# Fitting a minibinder to a TfoX N-terminal domain protein

How do you grip a surface that is greasy, charged and largely made of loops? This site on a TfoX N-terminal domain-containing protein from the Terrabacteria group mixes methionines and aromatic rings, which favor burial, with lysines and arginines, which need water or polar partners.

Target sequence: MAYDELLAARLRDLLVDEPSVAGREVTEQKMFGGLGFMVGGNMAVAASGQGGIMVRVAPDETDHYVETTAAVPMEMQGRSMRGWLRVAADDVSDDATLGTWVGIGASYAASLPPKHP

Starting 68-residue minibinder: MEIKDLKLGETILLTVYGKEIFLEKGENDAFNVMNISEEVSEMFVVKGDVDKVKNKEDLKELLKDYLQ

Backbone model:
């Protein structure tokens, strides 16, 4: 088990009523050790296999969130991934905070062109 | 490692259409793709016939509508 299933369930519950995803397909995909929640085929948030969550945001907002919240930039192969944040599980222990991140990620994913098979 | 040898959950880093990507063999006949080459990074899933993708040319055809 690579990701926290209880955290994933909390994300799923918050996405059910998220206004930003209205009219869009919401799907789940195991990927890169985590569980991604896709809006119109674009990942919005994920339960990370490294703990906590990942949140997709506008790339030019990445530094803002890093400077003003507990979020840190996602890194892959020594490269900071602009537009992708990690938030530790302890920093999203309450549903109001987690729901705020779900709204941020879902709103951005919903603003992107849909990706469908 | 070659694409044809990729097992469930394994990843390979390669360049397609000038973009660096992590390609992961996923469940349910899918490739999970992380594009790490650009200012705007993305992750997406491609489903269907992934076992028939043996080499980079097959992969380019599969991904053309996603990366171009």
């Amino acid at each position: 088990m690579a990701y926290d299933e209880l955290l994933a369930a909390r994300l799923r519950d918050l996405l059910v009523d998220e206004p930003s995803v209205a009219g869009r397909e919401v799907t789940e995909q195991k990927m890169f050790g985590g569980l991604g929640f896709m809006v119109g085929g674009n990942m919005a948030v994920a339960a990370s296999g490294q703990g906590g969550i990942m949140v997709r945001v506008a790339p030019d907002e990445t530094d803002h969130y890093v400077e003003t919240t507990a979020a840190v930039p996602m890194e892959m192969q020594g490269r900071s991934m602009r537009g992708w944040l990690r938030v530790a599980a302890d920093d999203v222990s309450d549903d109001a905070t987690l729901g705020t991140w779900v709204g941020i990620g879902a709103s951005y994913a919903a603003s992107l062109p849909p990706k469908h098979p | 490692m070659e694409i044809k040898d990729l097992k469930l959950g394994e990843t390979i880093l390669l360049t397609v259409y000038g973009k660096e990507i992590f390609l992961e063999k996923g469940e349910n006949d899918a490739f999970n793709v992380m594009n790490i080459s650009e200012e705007v990074s993305e992750m997406f899933v491609v489903k269907g016939d992934v076992d028939k993708v043996k080499n980079k040319e097959d992969l380019k055809e599969l991904l053309k509508d996603y990366l171009q």

Every complex here is a computed model, and every binding outcome is a prediction drawn from it. In each round, a script mutates the incumbent, the best binder so far.

## Round 1: What does valine 45 to threonine do?

The variant scores level with the incumbent, so valine stays. On the binder's fourth strand, Val45 rests against the target's Gln29 and Met31. Threonine, similar in size but more polar, keeps only Gln29, a loss that appears to matter little.

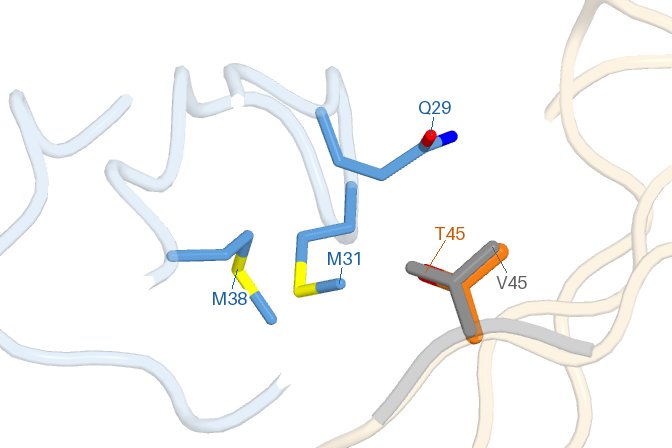
Valine 45 to threonine, with the old side chain gray, the new one orange and target residues Gln29, Met31 and Met38 blue. Each close-up shows one of several predicted models, with close polar atoms joined by dashes; the text follows the consensus of the predictions, so the two can differ.

## Round 2: How does glutamate 42 to tyrosine fare?

It scores below the incumbent and is dropped. Glu42, on the same strand, forms a salt bridge with target Lys115, whereas tyrosine only lies against that lysine and nearby Leu112. The binder's Thr11 and Ser41 also lose contacts. A neutral ring seems a poor substitute for the charge pair.

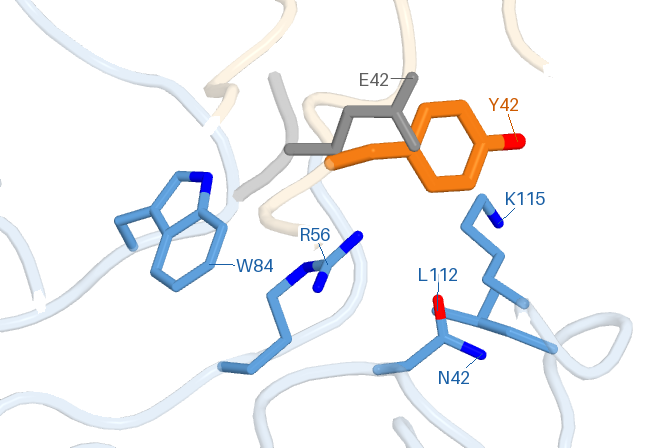
Glutamate 42 to tyrosine, with target Arg56, Trp84, Leu112 and Lys115.

## Round 3: What about phenylalanine 22 to tyrosine?

The two score about the same, and phenylalanine remains. On the binder's second strand, either ring meets the target's Phe32, Met76 and Gln77. Tyrosine adds a hydrogen bond to Gln77, which binder Ile36 now touches too. The bond may merely repay the cost of taking the hydroxyl out of water.

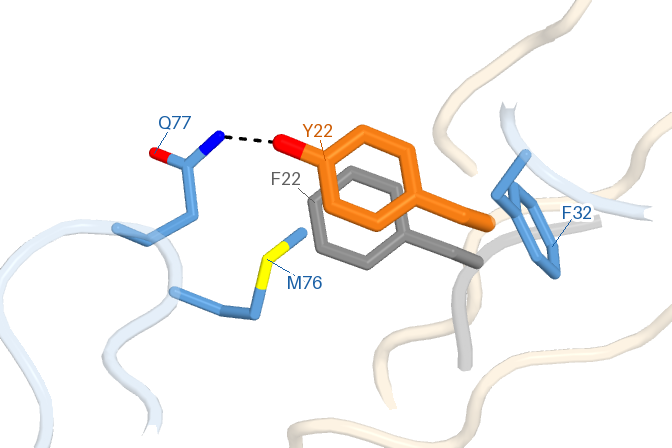
Phenylalanine 22 to tyrosine beside target Phe32, Met76 and Gln77.

## Round 4: What comes of glutamate 20 to leucine, glutamate 24 to tyrosine and methionine 34 to lysine?

This trio scores far below the incumbent and is discarded. Beforehand, the binder's second strand pairs Glu20 with target Arg79 and hydrogen-bonds Glu24 to the backbone of target Phe32. Its third-strand Met34 nestles among the target's Phe32, Met74, Met76 and Met81.

The variant cannot be placed reliably. Lost polar pairings or a charge in a greasy patch could be responsible, but the effects cannot be separated.

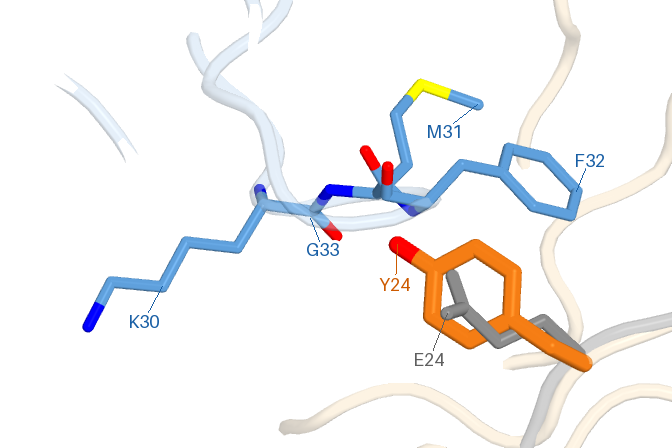
Glutamate 24 to tyrosine, overlaid on the earlier design's pose, with target Lys30, Met31, Phe32 and Gly33.

## Round 5: What follows from glutamate 20 to aspartate, asparagine 32 to threonine and serine 41 to arginine?

The result scores far below the incumbent, which stands. Besides shortening the acid that reaches target Arg79, it removes the binder's third-strand Asn32, which hydrogen-bonds to target Gln29 and the Lys30 backbone. It also enlarges Ser41, a binder loop residue whose backbone bonds to target Arg56 and Trp84. No trustworthy arrangement emerges, so the cause stays open.

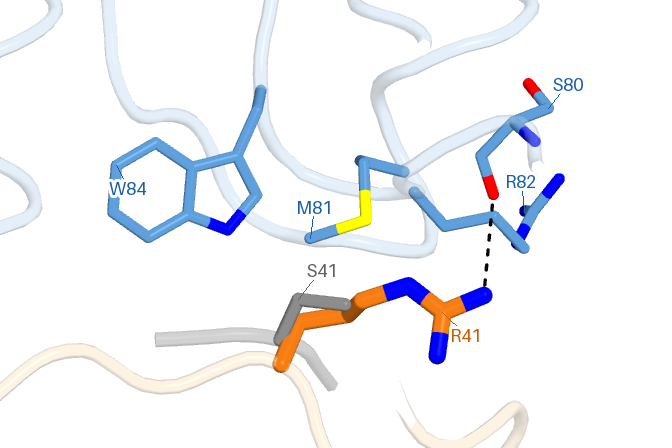
Serine 41 to arginine near target Ser80, Met81, Arg82 and Trp84.

## Round 6: What does glutamate 42 to aspartate change?

Aspartate scores far above the incumbent and is carried forward. Shorter by one methylene, it keeps the salt bridge to target Lys115 and adds one to Arg56. Binder Ile36 gains contact with target Met76 and Gln77, although binder Met34 loses target Met81 and the Ser41 backbone loses its bond to target Trp84. A compact acid shared between positive groups plausibly explains the predicted gain.

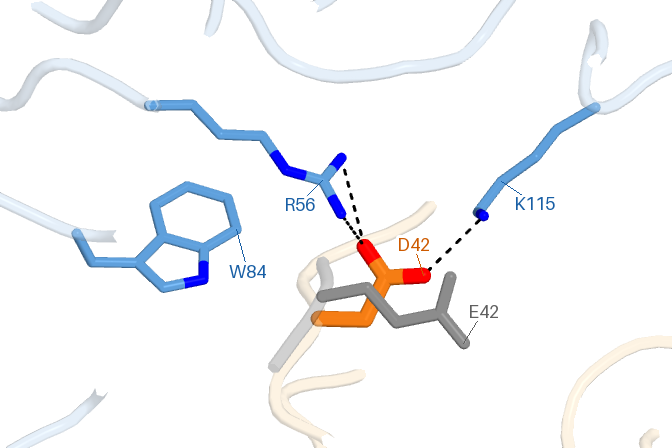
Glutamate 42 to aspartate with target Arg56, Trp84 and Lys115.

## Round 7: How do glycine 9 to aspartate, lysine 52 to histidine and lysine 56 to tyrosine fare?

They score on a par with the incumbent and are left behind. These binder positions, in the first strand, a loop and the helix respectively, make no lasting target contact before or after. Binder Val45 slips off target Met31, again without evident cost.

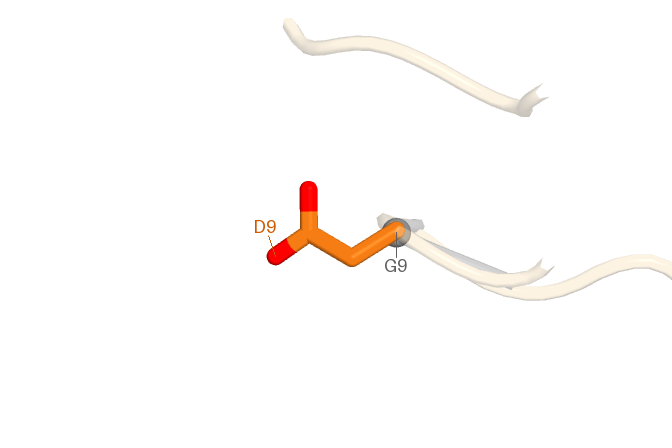
Glycine 9 to aspartate, with no target residue near enough to draw.

## Round 8: What about leucine 13 to alanine, asparagine 32 to glutamate and serine 41 to glutamate?

The combination scores far below the incumbent and is rejected. On the binder, Glu32 bonds to the backbone of target Phe32 but gives up asparagine's bonds to Gln29 and Lys30. First-strand position 13 loses a faint touch on target Gln77, while Glu41 keeps serine's partners. Packing around target Met31 and Phe32 also thins. Losing the asparagine is a reasonable suspect, though it is not tested alone.

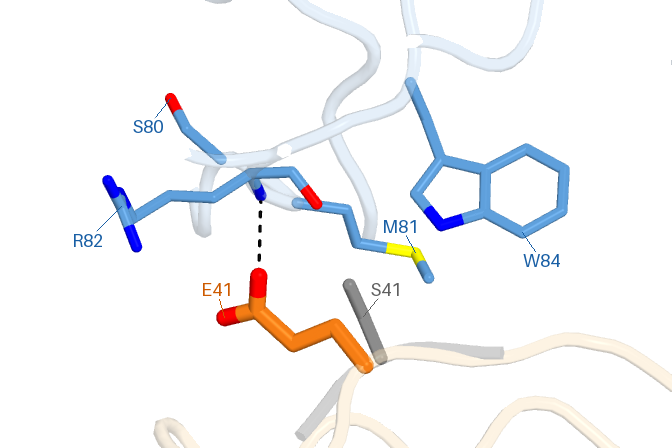
Serine 41 to glutamate beside target Ser80, Met81, Arg82 and Trp84.

## Round 9: What comes of alanine 30 to valine, glycine 48 to valine and tyrosine 66 to tryptophan?

This design scores above the incumbent and replaces it. In the binder's helix, Tyr66 has no stable target contact, but the larger tryptophan lies against the target's Lys115, His116 and Pro117. Binder Lys47 also reaches Pro117, while binder Met43 leaves target Met31 and Phe32.

Third-strand position 30 still only grazes target Gln29, and loop position 48 stays clear. The broad indole ring is thus the likeliest contributor, though all three mutations arrive together.

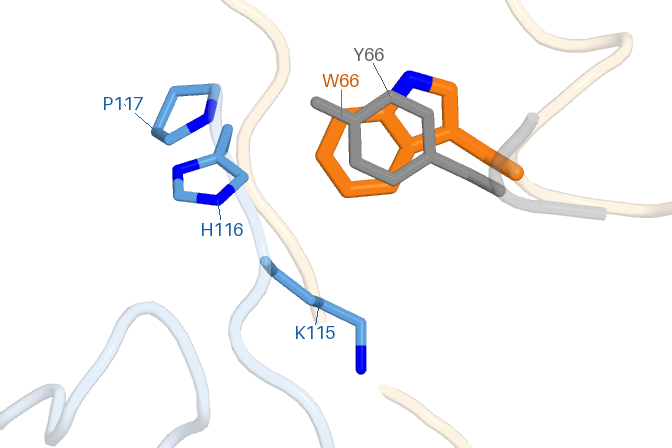
Tyrosine 66 to tryptophan with target Lys115, His116 and Pro117.

## Round 10: What does methionine 34 to leucine do?

Leucine scores below the incumbent, so methionine stays. Both touch the target's Phe32, Met74, Met76 and Met81, while binder Met43 trades target Met74 for Met31 and Phe32. Leucine's branching may fit less comfortably, but the contacts do not clearly explain the drop.

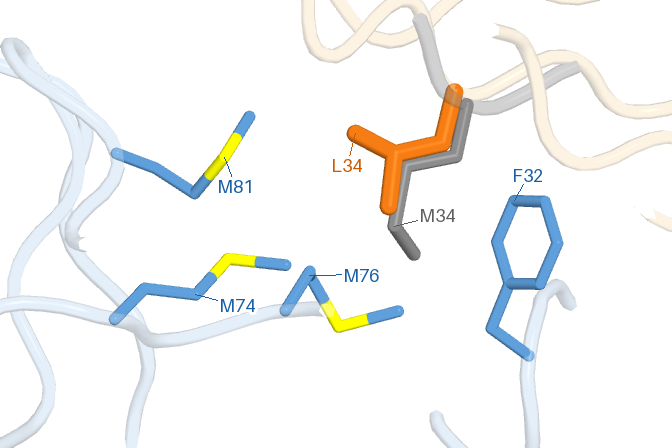
Methionine 34 to leucine among target Phe32, Met74, Met76 and Met81.

## Round 11: How does valine 50 to threonine fare?

It scores even with the incumbent and is not kept. Neither side chain in this binder loop steadily engages the target, so the added polarity probably goes unnoticed at the interface.

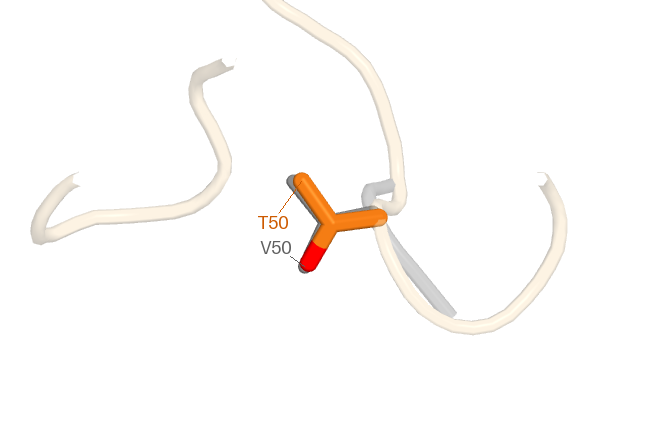
Valine 50 to threonine, with no target residue within drawing range.

## Round 12: What about threonine 11 to valine?

This scores about the same as the incumbent, which stays. Both residues lean on target Phe32 from the binder's first strand. Valine swaps a hydroxyl for a methyl, suggesting that their shared shape is enough.

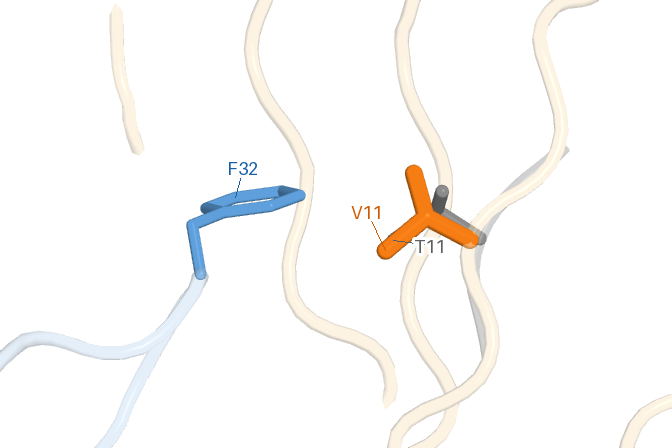
Threonine 11 to valine beside target Phe32.

## Round 13: What follows from methionine 34 to alanine, asparagine 35 to leucine and valine 40 to glycine?

Together they score above the incumbent, and all three are adopted. On the binder's third strand, Ala34 retains target Phe32 and Met76 but releases Met74 and Met81, and position 35 still just brushes Met81.

In the following loop, Gly40 skims target Pro59 and Arg82, and the backbone of binder Glu38 gains a hydrogen bond to Arg82. Binder Ile36 leaves target Met76 and Gln77 and exchanges its backbone bond to Arg79 for packing, joined there by binder Phe22. Smaller residues may let the loop settle differently, but no single mutation can claim the gain.

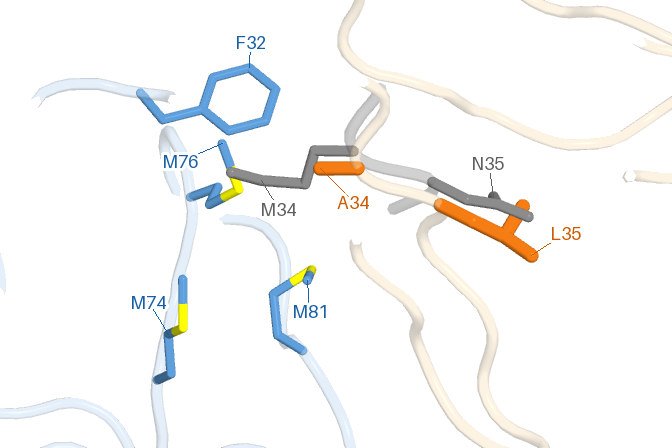
Methionine 34 to alanine and asparagine 35 to leucine, with target Phe32, Met74, Met76 and Met81.

## Round 14: What does glutamate 39 to alanine change?

Alanine scores level with the incumbent, so glutamate remains. Either residue in this binder loop makes only glancing contact with target Pro59 and Arg82, so the charge appears to add little.

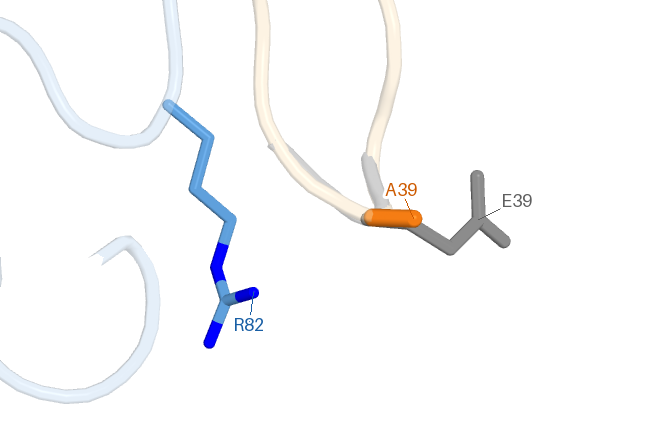
Glutamate 39 to alanine near target Arg82.

## Round 15: How do alanine 34 to tryptophan, isoleucine 36 to leucine and glycine 40 to glutamate fare?

They score far below the incumbent and are dropped. In the incumbent, Ala34 meets target Phe32 and Met76, Ile36 meets target Arg79 and Met81, and Gly40 lies near target Arg82. The variant has no dependable placement. Crowding by tryptophan or the loss of glycine's flexibility are possible, unproven causes.

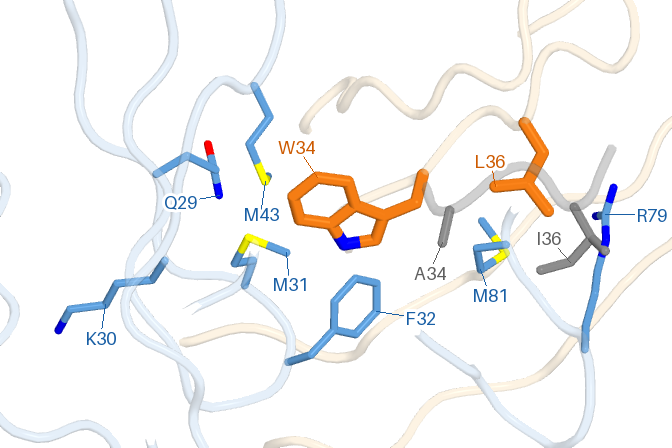
Alanine 34 to tryptophan and isoleucine 36 to leucine, with target residues including Met31, Phe32, Arg79 and Met81.

## Round 16: What comes of phenylalanine 22 to tryptophan, glutamate 39 to arginine and aspartate 42 to glycine?

This set scores far below the incumbent, which holds. It enlarges the ring facing target Phe32, Met76, Gln77 and Arg79, puts a positive charge near Arg82, and removes the acid bridging Arg56 and Lys115. Any of these might hurt, and the modeled complex is too uncertain to say which.

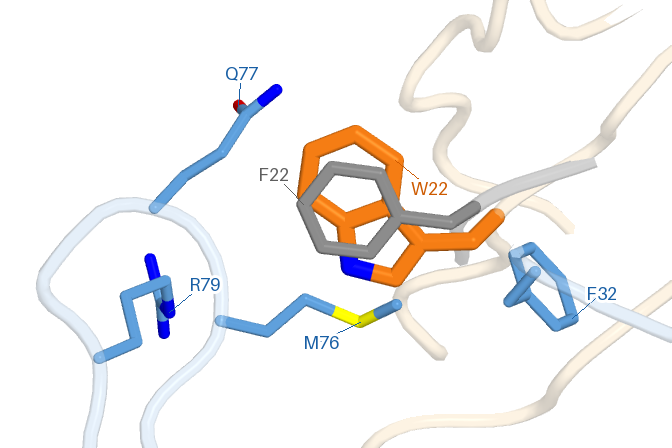
Phenylalanine 22 to tryptophan with target Phe32, Met76, Gln77 and Arg79.

## Round 17: What does aspartate 42 to proline do?

Proline scores far below the incumbent, so aspartate stays. No convincing binding arrangement is found. Proline cannot form the salt bridges to target Arg56 and Lys115, and its rigid ring and missing backbone NH may also distort the binder's strand.

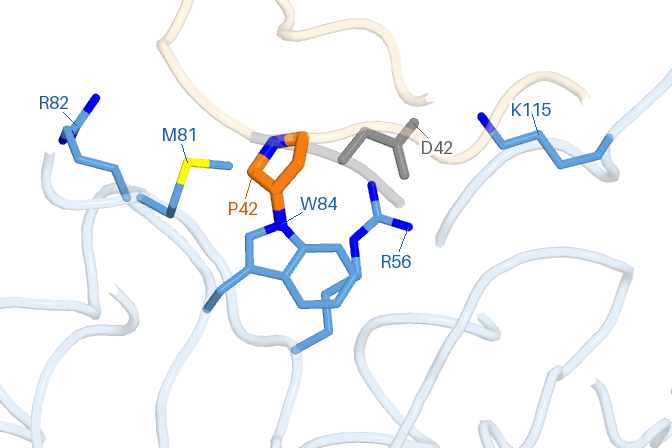
Aspartate 42 to proline near target Arg56, Met81, Arg82, Trp84 and Lys115.

## The resulting design

The best design comes from round 13 and scores far above the start, with a confidently predicted interface. It carries Val30, Ala34, Leu35, Gly40, Asp42, Val48 and Trp66.

Final sequence: MEIKDLKLGETILLTVYGKEIFLEKGENDVFNVALISEEGSDMFVVKVDVDKVKNKEDLKELLKDWLQ

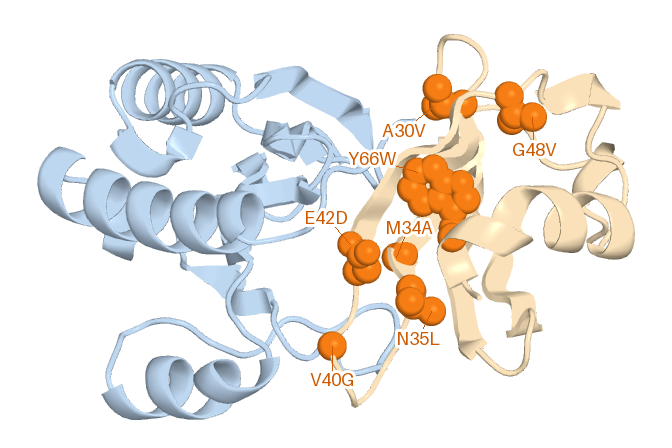
The final complex, with the target pale blue, the binder pale orange and side chains that differ from the start as orange spheres.

## What this target wants

Most clearly, the predictions favor a short acid at binder position 42, pairing with the target's Arg56 and Lys115. Glutamate, tyrosine and proline all do less well.

Around target Phe32 and the nearby methionines, the favored binder offers phenylalanine or tyrosine at 22, threonine or valine at 11, and nonpolar Ile36 and Met43. Its Glu24, Asn32 and Ser41 supply hydrogen bonds, including to the target's backbone. Binder Trp66 extends the interface to target Pro117, and small residues suit positions 34 and 40, though these choices are supported only in combinations.

The models argue against leucine at 34 and, less directly, against lysine or tryptophan there, or replacing binder Asn32 and Ser41 together. Mutations at outlying positions such as 9, 50, 52 and 56 leave predicted binding about where it was.